Side-chain changes in a nanobody designed against N-acetylglutamate synthase

The starting design was a 115-residue nanobody that set its three binding loops, the CDRs, against strands and adjoining loops of N-acetylglutamate synthase from Gordonibacter sp. Every structure and binding outcome described here was predicted by computation, not measured.

Target sequence: MDARTSFRYRQRGTVVWAEYDGGDIVQGHLLGTVDARGGLRFHYHHLNAQGEMRAGVCESTPCLLPDGRLRMEESWQWLTDDCSAGHSVIEEA

Starting nanobody: QLQLVESGGGLVQAGGSMRLSCAASRNVFMYAVGWHRQAPGKQRELVAKIYMVLTYLADSVKGRFTISRDNTKNTVYLQMNSLKVEDTAVYYCAASNLYIGPDYWGQGTQVTVSS

Here is the predicted structure of the unmutated complex.
């Protein structure tokens, strides 16, 4: 997962988009917006190595902790499969 | 895949200023880009970091250093003012993305502050 998926990000104003591939992902795309605090709201979809199309939405809220580590609070929902949803937190080690 | 090249280091007298540049081989907008330094005999430490509009500065450099970026040049800057001998170190640029991909590091640039 570390070096296997590559993202090529672009931005125009508050609009952000990217292509991605690598690992189990054959081809993926995301499109979303960034707010003034660096929060992201994006839709994504990709084709995996088993030929399955996955799609979802995510909201991410960043902060920098007092020691400089990045923390992202995520609210996500799949639009495919069981349409599951959840929250997660990702922090730098 | 992503390459980072530091420049701008060198010799400066205490009290002086210097600007370091970290040039990326492609857009790093979605990366957290940080400056780390390592002085002889010491552990590498995070000095400054920028992620989108968020910035971090270590306590030892607050008020003296600032971090900024120029997205049109894919470059992150560390402006160092009021330099002290204690700031002497090799300064490394690093980029990371929490979602996917490895961390990337530059080769480092030497900053020497003479009294």
């Amino acid at each position: 997962m570390d070096a296997r998926t590559s993202f090529r990000y672009r931005q125009r104003g508050t609009v952000v988009w990217a292509e991605y591939d690598g690992g189990d992902i054959v081809q993926g795309h995301l499109l979303g917006t960034v707010d003034a605090r660096g929060g992201l709201r994006f839709h994504y979809h990709h084709l995996n190595a088993q030929g399955e199309m996955r799609a979802g939405v995510c909201e991410s809220t960043p902060c920098l902790l007092p020691d400089g580590r990045l923390r992202m609070e995520e609210s996500w929902q799949w639009l495919t499969d069981d349409c599951s949803a959840g929250h997660s937190v990702i922090e730098e080690a | 895949q992503l390459q980072l090249v530091e420049s701008g280091g060198g010799l400066v007298q205490a009290g002086g200023s210097m600007r370091l540049s970290c040039a990326a081989s492609r857009n790093v907008f979605m990366y957290a880009v940080g400056w780390h330094r390592q002085a002889p005999g010491k552990q590498r430490e995070l000095v400054a970091k920028i992620y989108m509009v968020l910035t971090y500065l270590a306590d030892s450099v607050k008020g003296r250093f600032t971090i900024s970026r120029d997205n049109t040049k894919n470059t992150v800057y560390l402006q160092m003012n009021s330099l002290k001998v204690e700031d002497t170190a090799v300064y490394y640029c690093a980029a990371s993305n929490l979602y996917i991909g490895p961390d990337y590091w530059g080769q480092g640039t030497q900053v020497t502050v003479s009294s």

Numbering is sequential along each chain and follows no antibody scheme. CDR1 lay against target Tyr9, Gln11 and Leu40. CDR2 covered target Arg37, Gly38 and much of the stretch from Pro62 to Leu70, while CDR3 reached target Phe7, Ser60, Glu74 and Ile90 through Glu92.

(1) The first candidate swapped serine 96 to threonine and tyrosine 99 to arginine in CDR3. The serine had hydrogen-bonded to target Glu92, and the tyrosine to target Ser60 and Glu74. Predicted affinity was higher, and both swaps were kept. Thr96 only grazed Glu92, but Arg99 hydrogen-bonded to target Tyr9 and Ser60 and formed a salt bridge with Glu74. That charge pairing plausibly helped, although neither swap was tested alone.

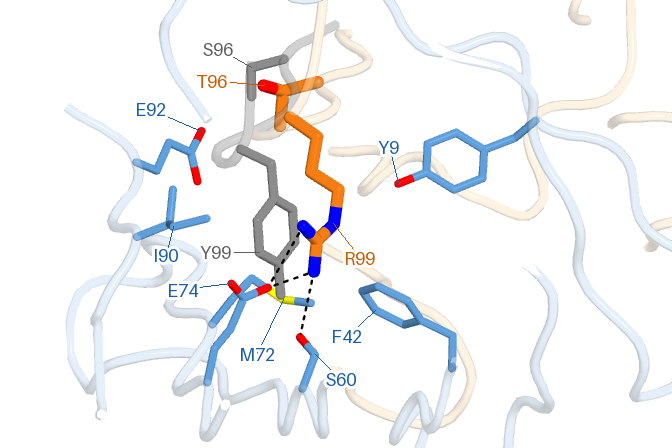
Tyrosine 99 to arginine and serine 96 to threonine near target Glu74 and Glu92, with old side chains gray, new ones orange and target residues blue. These views use one predicted model apiece and draw its polar contacts as dashes; some don't hold up in repeat predictions, and the text doesn't count them.

(2) Also in CDR3, leucine 98 was changed to valine and isoleucine 100 to alanine. The leucine had touched target Leu70 and Ile90 through Glu92, and the isoleucine target Phe7. Predicted affinity was essentially unchanged, so the pair was not adopted. The smaller side chains retained all these partners except Glu91, which may explain the tolerance.

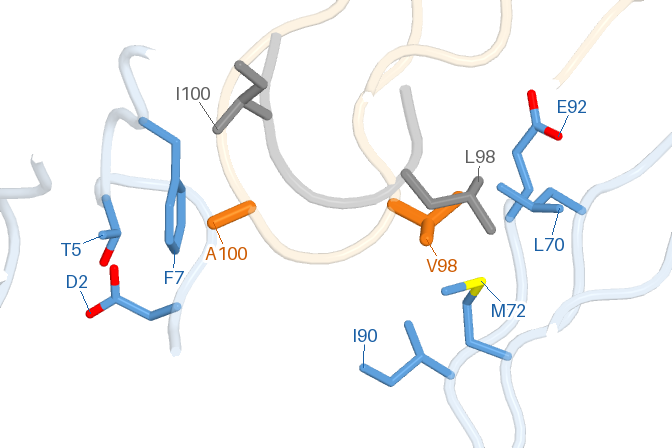
Leucine 98 to valine and isoleucine 100 to alanine near target Phe7, Leu70 and Ile90.

(3) Isoleucine 100 to alanine returned alongside methionine 52 to tryptophan, at a CDR2 position resting on target Val34 and Gly38. The combination was expected to enhance affinity and became the best design so far. Trp52 also reached target Ala36 and Arg37, and binder Val53 gained a backbone hydrogen bond with Ala36. Ala100 still touched Phe7, so the broad indole ring seemed the likelier contributor.

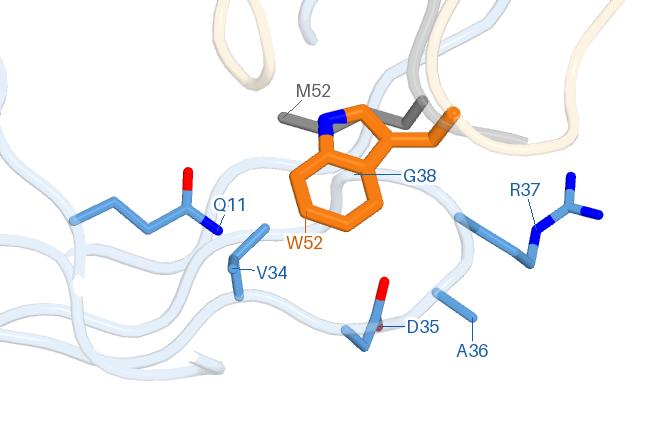
Methionine 52 to tryptophan beside target Val34 through Gly38.

(4) Valine 53, which lay against target Ala36 and Arg37, was swapped to threonine. This single change raised predicted affinity and was carried forward. Thr53 preserved the backbone pairing and added a hydrogen bond to the Ala36 backbone. Threonine resembles valine in shape, so its hydroxyl probably supplied the benefit.

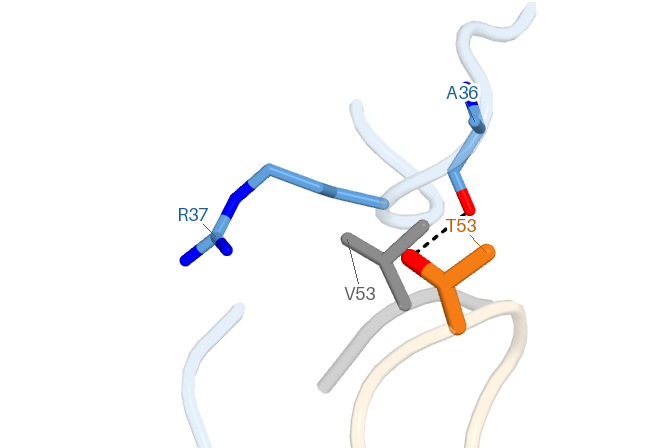
Valine 53 to threonine beside target Ala36 and Arg37.

(5) The next candidate changed leucine 54 to alanine, where CDR2 met target Arg37, Pro62, Cys63 and Leu64. Predicted affinity was lower, and the leucine stayed. Alanine reached only Leu64, and binder Thr53 lost its backbone pairing, suggesting that leucine both covered a largely nonpolar patch and steadied the loop.

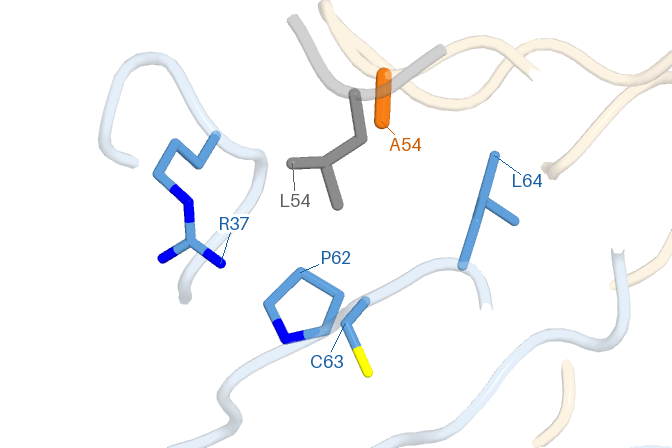
Leucine 54 to alanine near target Arg37 and Pro62 through Leu64.

(6) Tryptophan 52, spread across target Val34 and Ala36 through Gly38, was swapped to valine. The change was expected to reduce affinity and was dropped. Val52 touched only Gly38, and the neighbouring backbone pairing disappeared again. A short hydrophobic side chain apparently could not span this surface.

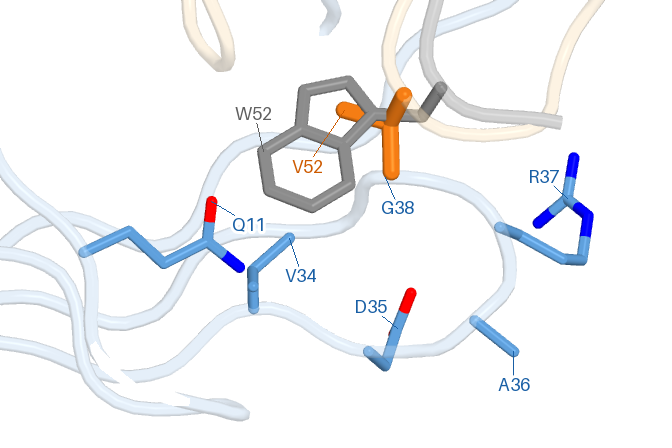
Tryptophan 52 to valine beside target Val34 through Gly38.

(7) Asparagine 27 to serine in CDR1 accompanied tyrosine 56 to histidine in CDR2. The asparagine had no lasting partner, whereas the tyrosine leaned on target Pro66, Asp67 and Gly68. With predicted affinity about level, neither was retained. Ser27 remained unengaged, and His56 traded Pro66 for target Leu64, one ring perhaps standing in for another.

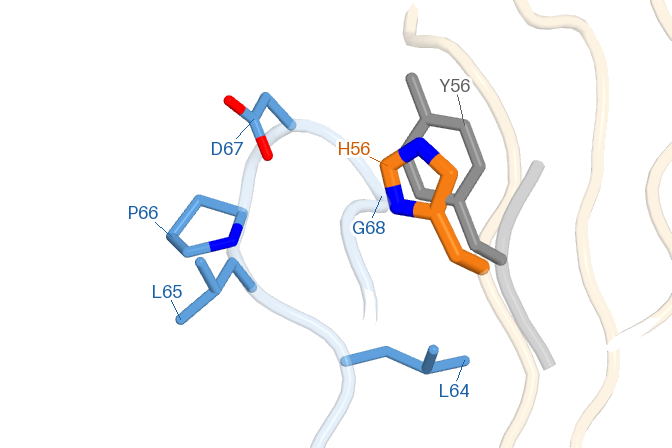
Tyrosine 56 to histidine along target Leu64 through Gly68.

(8) This candidate combined tyrosine 56 to leucine, at the same target loop, with leucine 98 to tyrosine, over target Leu70 and Ile90 through Glu92. Predicted affinity fell below that of the best design so far. Leu56 kept only Pro66, while Tyr98 gained target Met72 but left Glu91 and Glu92. Lost packing at either site could have been responsible.

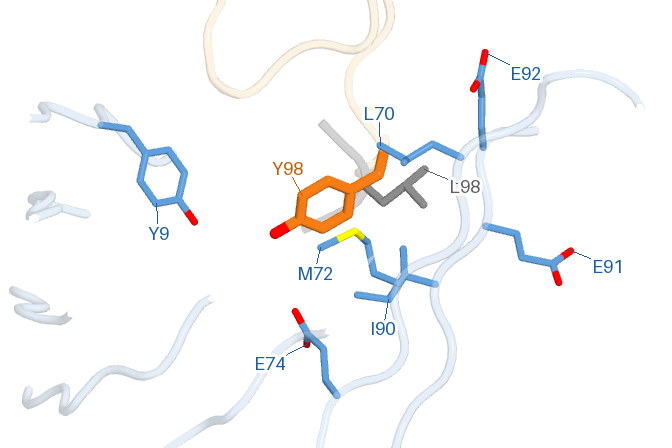
Leucine 98 to tyrosine among target Leu70, Met72 and Ile90 through Glu92.

(9) In CDR2, lysine 49 was swapped to glutamine and tyrosine 56 to threonine. Both had contacted target Gly68, and the lysine also formed a salt bridge with target Glu92. Predicted affinity was far lower, and the pair was discarded. Gln49 hydrogen-bonded to Glu92 and Thr56 to the Gly68 backbone, which seemingly did not make up for the missing charge and ring.

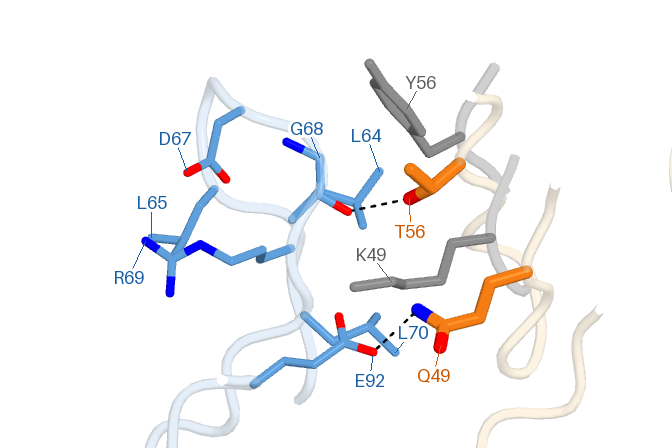
Lysine 49 to glutamine and tyrosine 56 to threonine near target Gly68 and Glu92.

(10) Tyrosine 31 to aspartate in CDR1 and proline 102 to lysine in CDR3 altered two residues without persistent target contacts. Together they were expected to enhance affinity, and both were kept. Asp31 found no partner, but Lys102 touched target Ala3. Elsewhere, binder Ala32 reached target Leu70, and binder Thr96 hydrogen-bonded to target Glu92. The loops may have settled differently, although the contacts gave no clear cause.

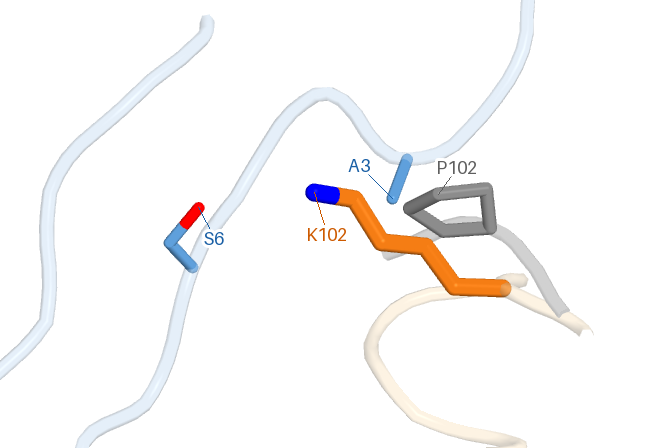
Proline 102 to lysine near target Ala3 and Ser6.

(11) Tryptophan 52 to glutamine was paired with threonine 55 to valine. The tryptophan now covered target Gln11, Val34, Arg37 and Gly38, while the threonine merely brushed target Leu64. Predicted affinity dropped sharply, and neither swap survived. Gln52 held only Arg37 and Gly38, and Val55 stayed marginal, making loss of the ring the likelier cause.

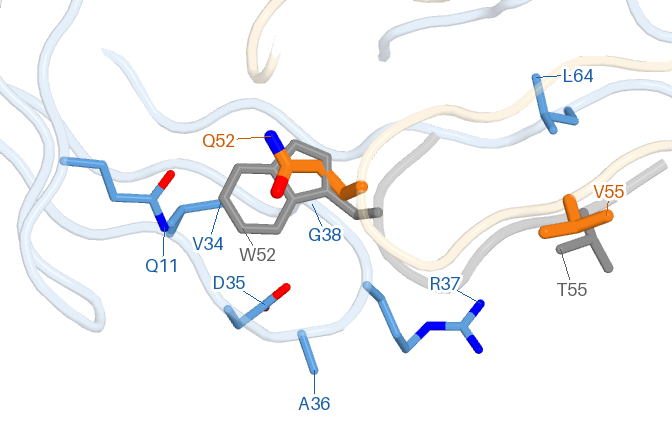
Tryptophan 52 to glutamine and threonine 55 to valine near target Gln11, Val34 and Leu64.

(12) Methionine 30 was changed to leucine in CDR1, and arginine 99 to serine. The methionine had touched target Tyr9, and the arginine target Phe7, Phe42, Ser60 and Glu74. Expected to reduce affinity greatly, this candidate was set aside. Leu30 still met Tyr9, but Ser99 scarcely reached Glu74, so the loss probably reflected the missing salt bridge, hydrogen bond and packing.

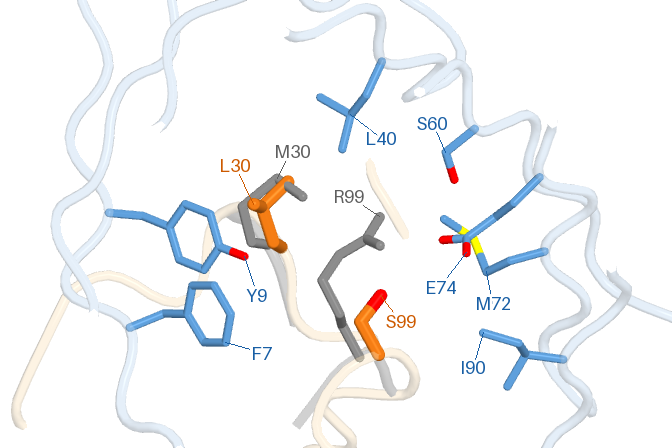
Arginine 99 to serine and methionine 30 to leucine near target Tyr9, Ser60 and Glu74.

(13) Tryptophan 52 to methionine and tyrosine 56 to glutamate altered the residues facing target Val34 and Asp67, respectively. Predicted affinity was much lower than for the best design so far. Met52 retained only Val34 and Gly38, and Glu56 lost contact with Asp67. Reduced coverage and repulsion between the two acids may both have contributed.

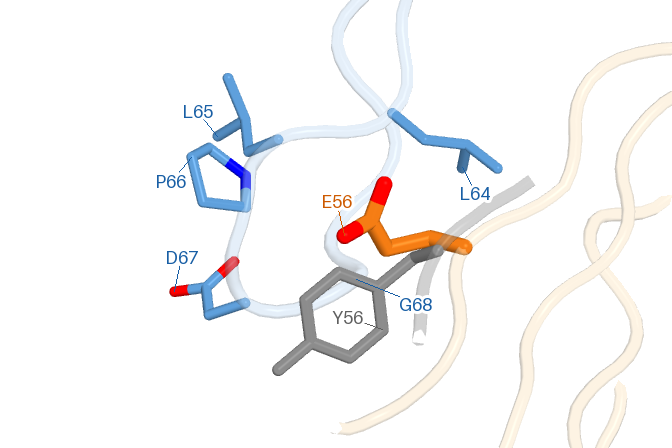
Tyrosine 56 to glutamate along target Leu64 through Gly68.

(14) Beside target Val34 through Gly38, tryptophan 52 was swapped to serine and threonine 53 to phenylalanine. The threonine had made two hydrogen bonds to Ala36. Lower predicted affinity ruled the pair out. Ser52 made only glancing contact, and Phe53 lay on Val34 and Ala36 without either bond. A ring one position along apparently did not compensate.

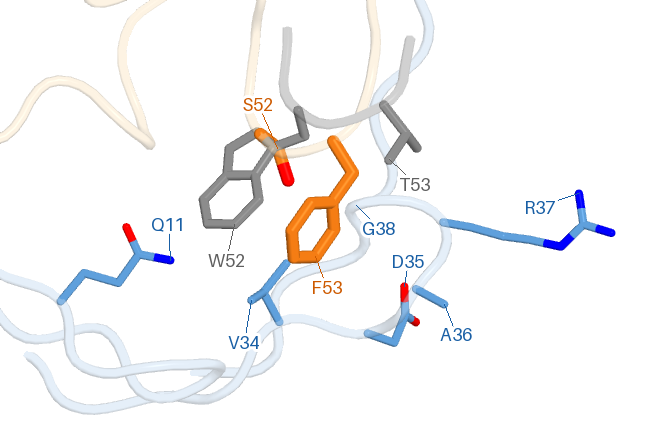
Tryptophan 52 to serine and threonine 53 to phenylalanine beside target Val34 through Gly38.

(15) At the same patch, another candidate changed tryptophan 52 to leucine and threonine 53 to tryptophan. A large reduction in affinity was expected, and the best design so far stood. Leu52 touched only target Val34, while Trp53 met Val34 and hydrogen-bonded to the backbone of target Asp35. This seemed a poor exchange for the wider packing and the Ala36 bonds.

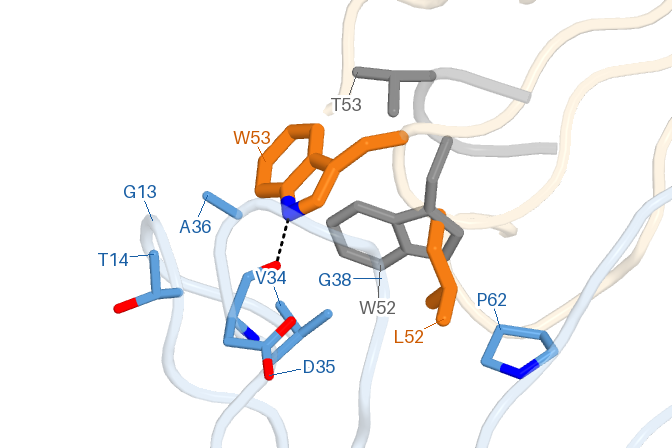
Tryptophan 52 to leucine and threonine 53 to tryptophan near target Val34, Asp35 and Ala36.

(16) Leucine 54 to glycine came with leucine 98 to isoleucine. The former leucine had covered target Arg37 and Pro62 through Leu64, and the latter target Leu70 through Met72 and Ile90 through Glu92. Predicted affinity was far lower, and both swaps were rejected. Ile98 lost only Arg71, whereas Gly54 kept just a faint contact with Leu64. As with alanine, vacating that patch was the probable cause.

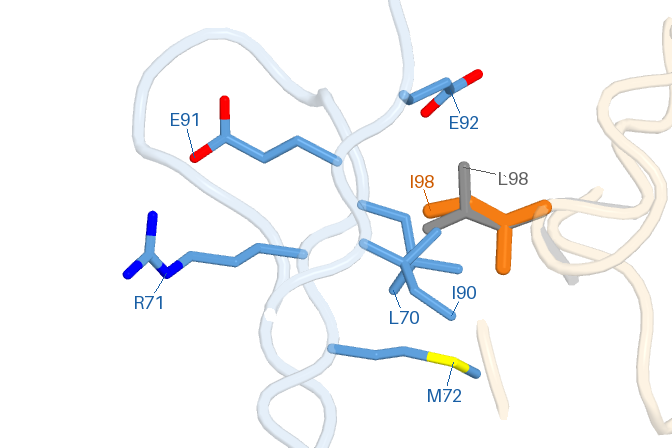
Leucine 98 to isoleucine among target Leu70 through Met72 and Ile90 through Glu92.

The best design overall was candidate 10, whose predicted affinity was far higher than at the start and whose interface was modelled with confidence. Its accumulated swaps gave it Asp31, Trp52, Thr53, Thr96, Arg99, Ala100 and Lys102.

Final nanobody: QLQLVESGGGLVQAGGSMRLSCAASRNVFMDAVGWHRQAPGKQRELVAKIYWTLTYLADSVKGRFTISRDNTKNTVYLQMNSLKVEDTAVYYCAATNLRAGKDYWGQGTQVTVSS

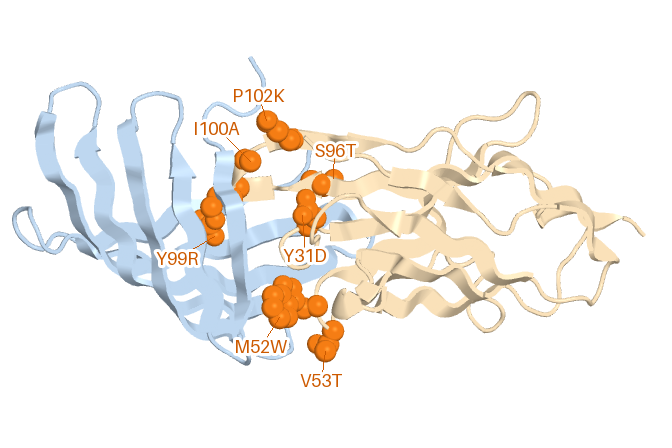
The final complex, with the target pale blue, the binder pale orange and side chains that differ from the start as orange spheres.

Against this target, the predictions favored a CDR2 with a broad aromatic ring at 52, a small hydroxyl side chain at 53 to bond with target Ala36, and a bulky aliphatic residue at 54. Single swaps supported each of these. Paired swaps suggested, less directly, positive charges at binder positions 49 and 99, facing target Glu92 and Glu74, along with a ring at 56 and an aliphatic side chain at 98. Alanine sufficed at 100, and Asp31 and Lys102 were favored as a pair. The predictions argued against shrinking 52 or 54, and against combinations that removed either salt bridge, moved the ring from 52 to 53, or placed an acid beside target Asp67.